Designing a nanobody against a Parcubacteria nucleotidyltransferase domain protein

A largely helical surface that mixes acidic, basic, amide and hydrophobic side chains poses an awkward problem: a binder must cover the nonpolar parts while compensating the polar groups for the water they lose. The surface here belongs to a polymerase beta nucleotidyltransferase domain-containing protein from the unclassified Parcubacteria group, and the binder is a 113-residue nanobody. Every structure, and every gain, loss or lack of change, is a computed estimate rather than a measurement.

Target sequence: MIKDEYIQQIKKVVEQVLGKKKVKVFLFGSATRQERFHDCGLGLVGKVSKPDVRRLQSIFEESVLPYKVDVVDFNQVSAVFKQNVFKQPIIWIKR

Starting nanobody: QVQLVESGGGLVQPGRSLRLSCAASGYTLRYKDVAWYRQAPGKQRELVASINFVDITKYADSVKGRFTISRDNGKNTVYLQMNSLKPEDTAVYYCNVLKRNYWGQGTQVTVSS

Residues are numbered sequentially along each chain, without an antibody numbering scheme. In the starting model, the binder's CDR1 lies against target Gln16, Ile59 and Glu62 and reaches loop residue Val64. CDR2 covers target Gln9, Lys12 and Val13, along with Ser63 and Leu65 in the loop, while CDR3 also meets Glu62. All substitutions are in the binder, and each trial is made from and compared with the reference, the best design so far.

1. N52Q ranks lower than the starting design, which remains the reference. Binder Asn52, in CDR2, only grazes target Gln9. Glutamine keeps the amide and adds a methylene, but the variant cannot be placed reliably on the target. So marginal a contact does not explain the loss.

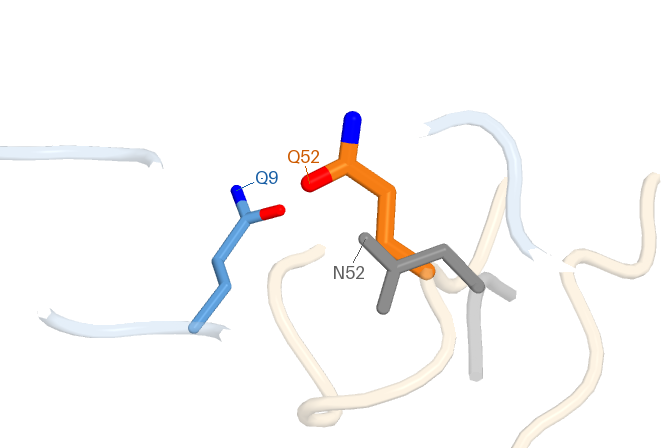
N52Q beside target Gln9, with the old side chain in gray, the new one in orange and the target in blue. Each close-up shows one of several predicted models, with close polar atoms joined by dashes; the discussion ignores those that don't recur across predictions.

2. R30E/N52Q/F53L comes out ahead in the prediction and becomes the reference. In CDR1, binder Arg30 sits close to the like charge of target Arg55, and Glu30 replaces that repulsion with a salt bridge. In CDR2, Gln52 only brushes target Gln9 and Val64. Binder Phe53 lies against target Gln9, Val13, Ser63 and Leu65, of which the smaller Leu53 keeps just Gln9 in this model. Nearby, binder Tyr31 gains contact with target Val13, and the backbones of binder Val54 and Asp55 now hydrogen-bond to target Gln9, although Val54 stops packing against it. The charge reversal is an attractive explanation, but its share cannot be separated from the CDR2 changes.

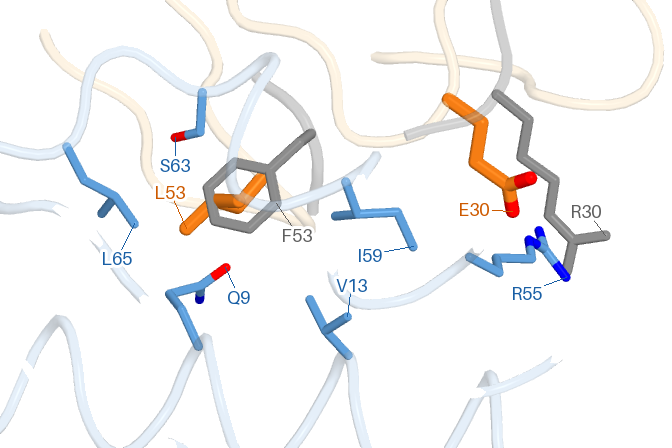
F53L and R30E with target Gln9, Val13, Arg55, Ile59, Ser63 and Leu65.

3. D33S is computed to be unfavorable and is dropped. Binder Asp33, in CDR1, rests against target Ser63 and Val64 and hydrogen-bonds to the Val64 backbone. Serine merely skims those residues and target Glu62. Binder Gln52 takes over the backbone bond and the packing on Val64, while binder Leu53 loses its contact with target Gln9. Serine is probably too short to hold the loop as the carboxylate does.

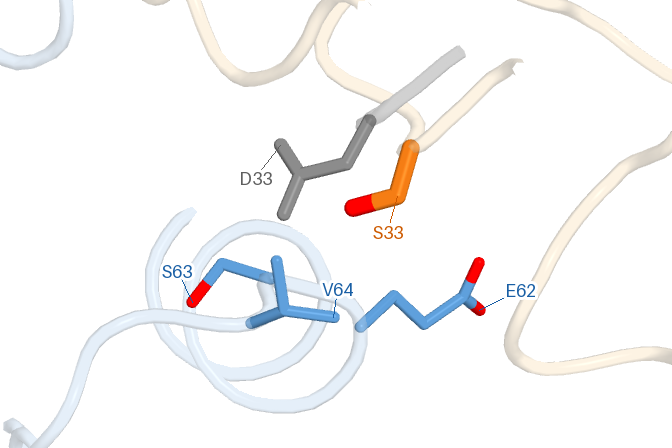
D33S next to target Glu62, Ser63 and Val64.

4. D55N/I56L/L98I ranks higher, and all three substitutions pass into the reference. In CDR2, binder Asn55 keeps the hydrogen bonds that Asp55 makes to target Gln9, but exchanges a salt bridge with target Lys12 for a hydrogen bond. Binder Leu56 covers target Glu5, Tyr6 and Gln9, as isoleucine does, and position 98 in CDR3 meets target Val64 with either side chain. The altered branching may improve the fit, though the contacts show no clear source for the gain.

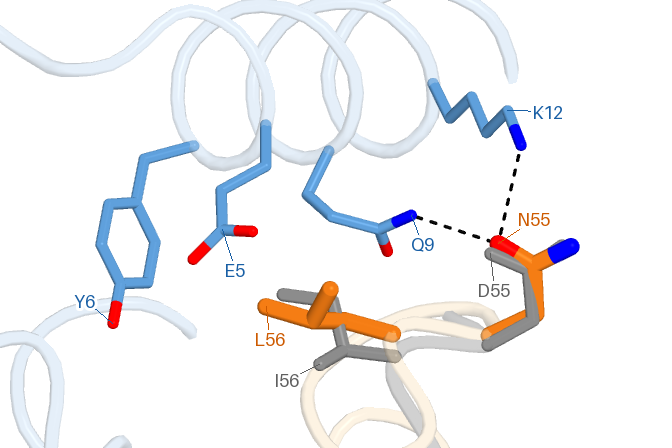
I56L and D55N alongside target Glu5, Tyr6, Gln9 and Lys12.

5. K32R/L56Q/K99G is far less likely to bind, by the model, so the reference stands. Binder Lys32 in CDR1 and Lys99 in CDR3 both lean on target Glu62, with Lys99 also reaching Val64, and binder Leu56 covers target Glu5, Tyr6 and Gln9. The variant has no dependable bound structure. Glycine removes a side chain, glutamine makes a packing position polar, and arginine reshapes a positive group, any of which could contribute.

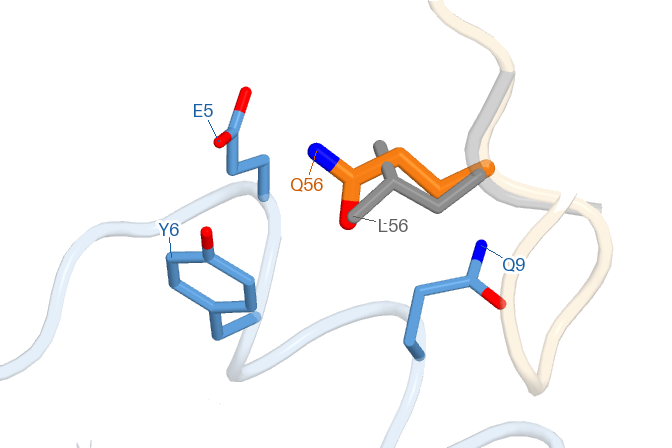
L56Q laid onto the reference pose, with target Glu5, Tyr6 and Gln9.

6. Q52N/L53F/N55D falls far behind in the prediction and is not kept. Binder Asn52 gains a hydrogen bond to target Gln9, which Gln52 only grazes. In the current reference, binder Leu53 nestles among target Gln9, Val13, Phe60, Ser63 and Leu65, and phenylalanine touches the same set. Binder residue 55, however, loses its hydrogen bonds and scarcely reaches target Lys12. Binder Val54 moves its backbone bond from target Gln9 to Lys12 and trades packing on Val13 for Gln9, while binder Asp33 loses a bond to target Ser63. CDR2 seems to settle less favorably, but this trial alone cannot say which substitution is responsible.

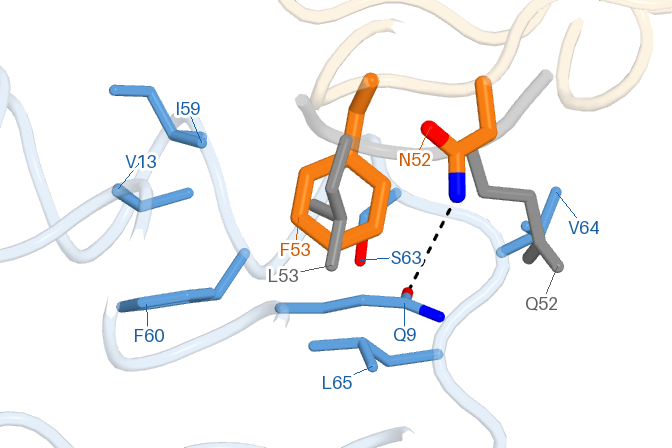
L53F and Q52N among target Gln9, Val13, Ile59, Phe60 and Ser63 to Leu65.

7. V54D is expected to reduce affinity sharply, leaving the reference unchanged. Binder Val54, in CDR2, presses against target Lys12 and Val13 while its backbone hydrogen-bonds to Gln9. Aspartate might seem a good partner for the lysine, yet the model finds no convincing placement for the variant. The likely cost is stripping water from a carboxylate at a position that otherwise makes nonpolar contact.

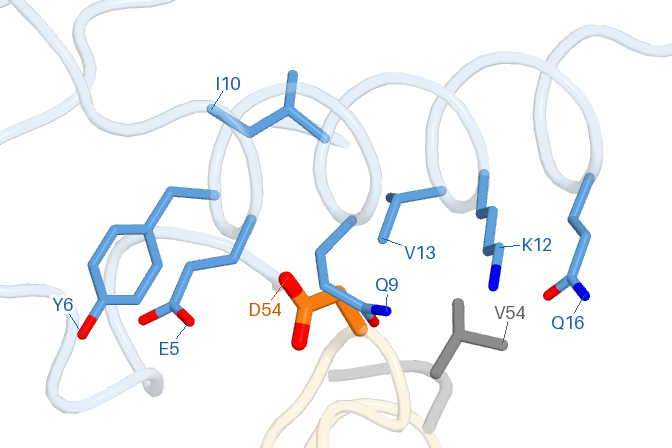
V54D superimposed on the reference pose, with target residues including Gln9, Lys12 and Val13.

8. L53N/L56H/I98A ranks far lower and is discarded. In the reference, binder Leu53 occupies the patch around target Val13 and Phe60, binder Leu56 lies over target Glu5, Tyr6 and Gln9, and binder Ile98 meets target Val64. The leucines become more polar and the isoleucine is cut back to a methyl group. The new contacts are uncertain, but a combined loss of hydrophobic packing is a reasonable reading.

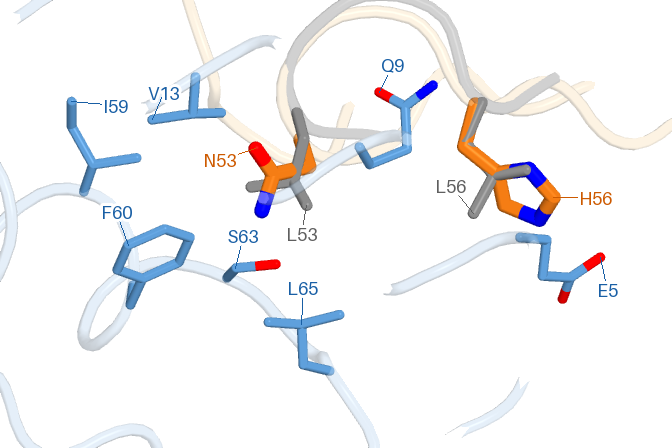
L53N and L56H laid onto the reference pose, with target residues including Glu5, Gln9, Val13 and Phe60.

9. N55D is computed to be strongly favorable and gives the new reference. Binder Asp55 retains the backbone and side-chain hydrogen bonds to target Gln9, and it packs against target Lys12 and forms a salt bridge where asparagine offers a neutral hydrogen bond. The two side chains are nearly the same size, so charge is the probable cause. This reversal suggests that trial 4 gains through I56L, L98I or both, despite D55N. It also points to Q52N, L53F or both in trial 6, where the same aspartate fails to make the bridge.

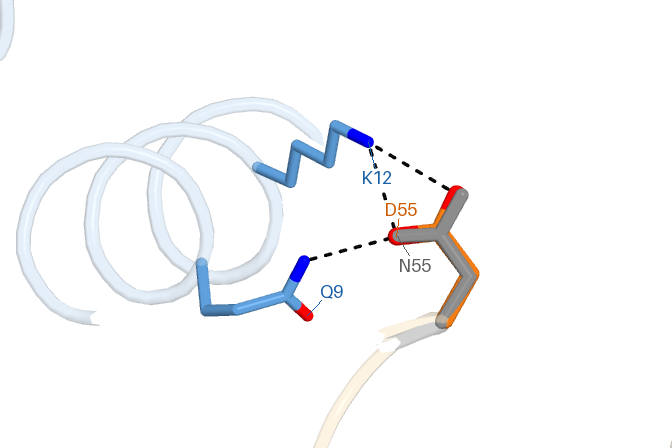
N55D with target Gln9 and Lys12.

10. K32G/D55I/L56H comes out far behind in the prediction, and the reference holds. Glycine removes the binder lysine that rests on target Glu62. Isoleucine cannot reproduce the side-chain bonds of binder Asp55 to target Gln9 and Lys12, and histidine puts a polar ring in place of the leucine beside target Tyr6. With no trustworthy structure for the variant, the lost salt bridge is one plausible cause among several.

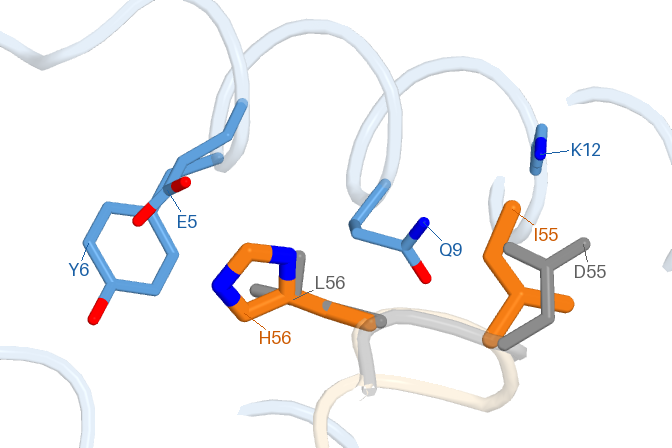
D55I and L56H overlaid on the reference pose, with target Glu5, Tyr6, Gln9 and Lys12.

11. With D55W, the design is much less likely to bind, by the model, and binder Asp55 stays. A bulky, neutral indole replaces the small carboxylate that links target Gln9 and Lys12, and the binding geometry becomes uncertain. Both asparagine and tryptophan rank far below aspartate in direct comparisons, which supports a preference for negative charge here, although tryptophan's size may add its own penalty.

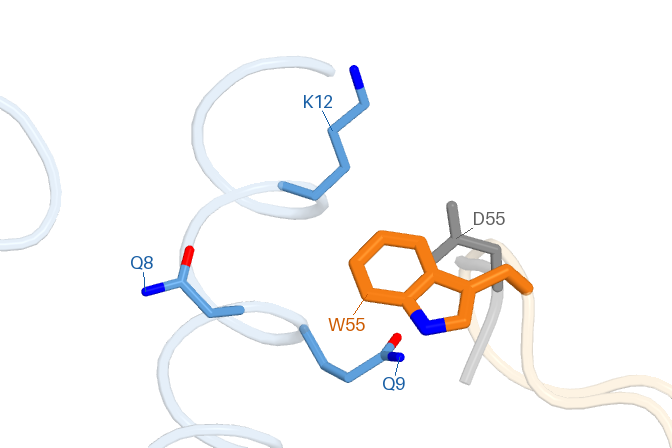
D55W near target Gln8, Gln9 and Lys12.

12. Y31L/V54W/L56K is computed to be strongly unfavorable and is set aside. Binder Tyr31, in CDR1, spreads across target Val13, Gln16 and Ile59 and hydrogen-bonds to Gln16, which a leucine side chain cannot do. Tryptophan may crowd the space that binder Val54 fills beside target Lys12 and Val13, and lysine brings charge to the packing site of binder Leu56. No reliable complex emerges to distinguish these effects.

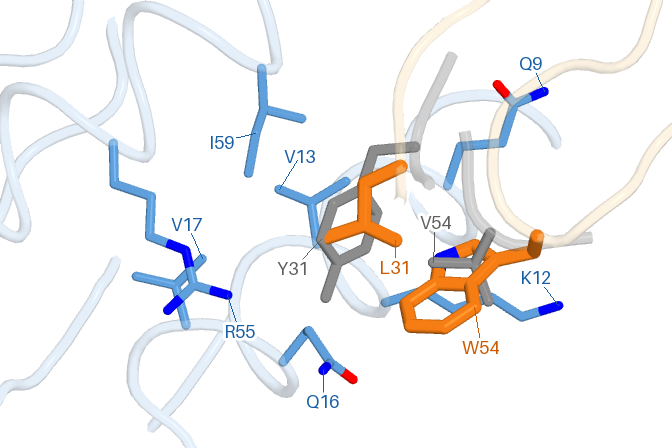
Y31L and V54W with target residues including Lys12, Val13, Gln16 and Ile59.

13. L53R/V54T/D55W ranks far below the reference, which is retained. Arginine brings a long, charged side chain to where binder Leu53 meets target Val13 and Phe60. Threonine keeps the shape of binder Val54 but adds polarity beside target Val13, and tryptophan again removes the bridge to target Lys12. The variant's placement is unresolved, and since D55W is very costly alone, little can be concluded about the other two.

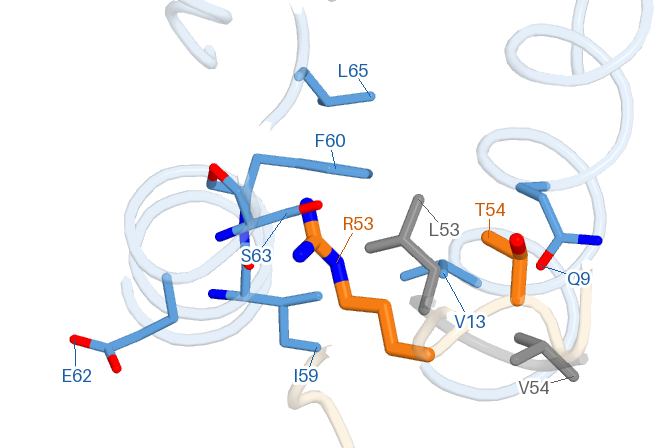
L53R and V54T laid onto the reference pose, with target residues including Gln9, Val13, Phe60 and Ser63.

14. Y27I/L53F/K58R is expected to reduce affinity greatly and is not carried forward. Binder Tyr27, in CDR1, hydrogen-bonds to target Glu62, and isoleucine has no polar group to offer in its place. Binder Lys58, in CDR2, forms a salt bridge with target Glu5 and a hydrogen bond with Tyr6; arginine keeps the charge but alters the geometry. The model gives no firm orientation. As in trial 6, a design with binder Phe53 trails one with Leu53, hinting that the patch around target Val13 prefers leucine, though that exchange is not isolated.

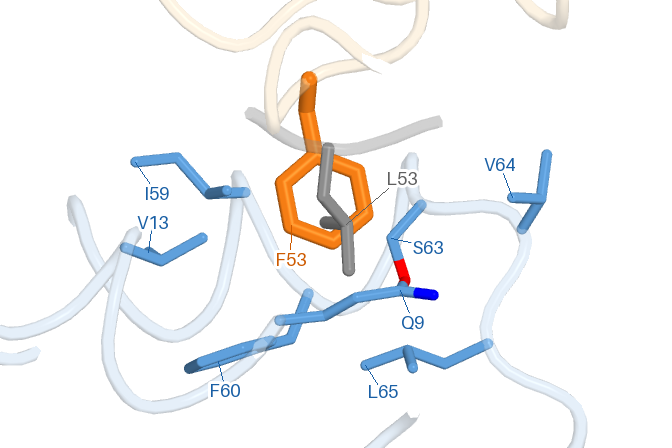
L53F amid target Gln9, Val13, Ile59, Phe60 and Ser63 to Leu65.

15. For K32Y/Q52V/L56H, the computed effect is highly unfavorable, so the reference stays. Tyrosine removes the positive charge of binder Lys32 beside target Glu62. Valine replaces binder Gln52, which only brushes target Tyr6, Gln9 and Val64 but could influence the shape of CDR2. Histidine again replaces the leucine over target Glu5, Tyr6 and Gln9. The new contacts cannot be read with confidence, and because L56H has other substitutions with it each time, its own cost is unknown.

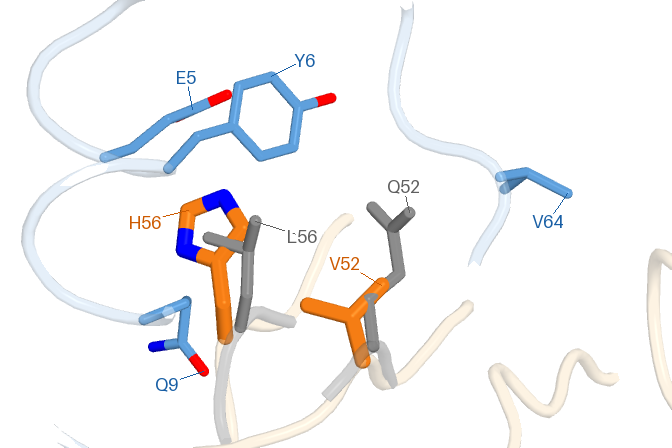
L56H and Q52V superimposed on the reference pose, with target Glu5, Tyr6, Gln9 and Val64.

16. Y31L/D55L/R100H lands far behind in the prediction and is dropped. Each original residue makes a polar link: binder Tyr31 to target Gln16, binder Asp55 to target Gln9 and Lys12, and binder Arg100, in CDR3, through a salt bridge to target Glu62. Leucine side chains cannot supply these links, and a mostly neutral histidine is a poor stand-in for arginine. Their joint loss may be why no well-defined complex is predicted.

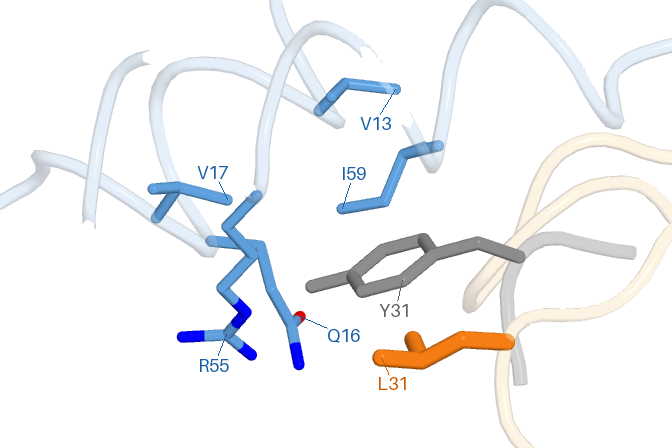
Y31L with target Val13, Gln16, Val17, Arg55 and Ile59.

17. K32L/L53M/K58R makes binding far less likely, by the model, and the reference is unchanged. Leucine removes the binder's Lys32 charge next to target Glu62, methionine puts a more flexible chain where binder Leu53 meets target Val13 and Phe60, and arginine alters the group that engages target Glu5 and Tyr6. The last two are conservative exchanges, yet the variant cannot be positioned with any certainty, and the contacts do not single out a cause.

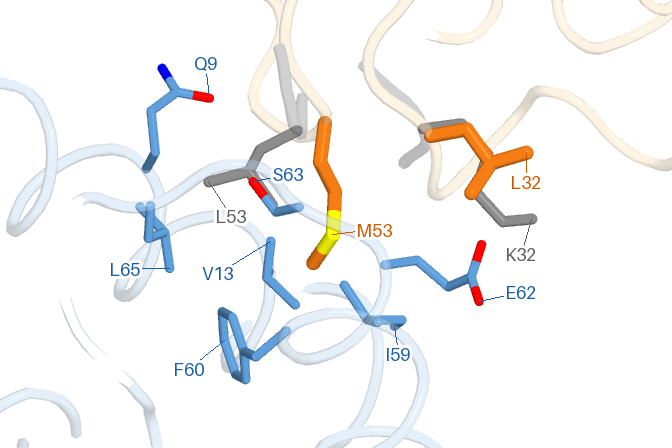
L53M and K32L overlaid on the reference pose, with target residues including Val13, Phe60, Glu62 and Ser63.

The best design overall is that of trial 9, which carries R30E/N52Q/F53L/I56L/L98I relative to the start. It ranks far higher than the starting nanobody, and its interface is predicted with confidence.

Final nanobody: QVQLVESGGGLVQPGRSLRLSCAASGYTLEYKDVAWYRQAPGKQRELVASIQLVDLTKYADSVKGRFTISRDNGKNTVYLQMNSLKPEDTAVYYCNVIKRNYWGQGTQVTVSS

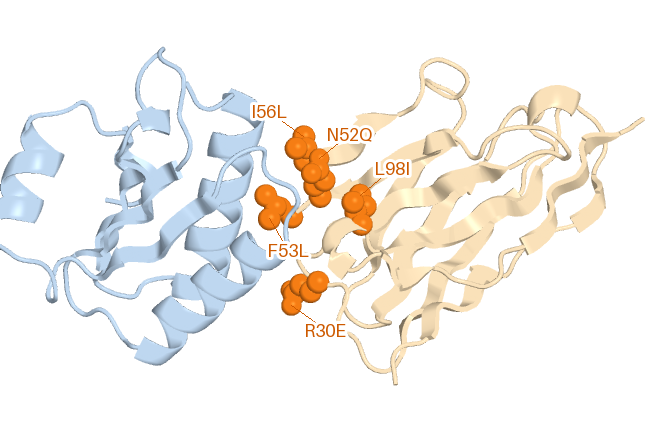
The whole final complex, with the target in pale blue, the binder in pale orange and the side chains that differ from the start as orange spheres.

Against this target, the predictions favor aliphatic packing surrounded by matched charges. The clearest evidence comes from single substitutions. Binder position 55 favors aspartate, which pairs with target Lys12 and hydrogen-bonds to Gln9. Binder position 54 prefers nonpolar valine to aspartate against target Lys12 and Val13, and binder position 33 prefers aspartate to serine at the target's Ser63 and Val64.

The other preferences are less certain because they rest on combined substitutions. On the binder, the favored packing residues are Leu53 for target Val13 and Phe60, Leu56 for the helix around target Tyr6, Ile98 for target Val64, and Tyr31 for target Val13, Gln16 and Ile59. Binder Glu30 complements target Arg55, binder Lys58 complements target Glu5, and binder Tyr27, Lys32, Lys99 and Arg100 gather around target Glu62. The predictions argue against a carboxylate at binder position 54, a neutral or bulky residue at 55 and a shortened side chain at 33. More tentatively, they disfavor a positive charge at 30, polar or aromatic replacements for the leucines at 53 and 56, and the loss of the basic side chains that face target Glu62.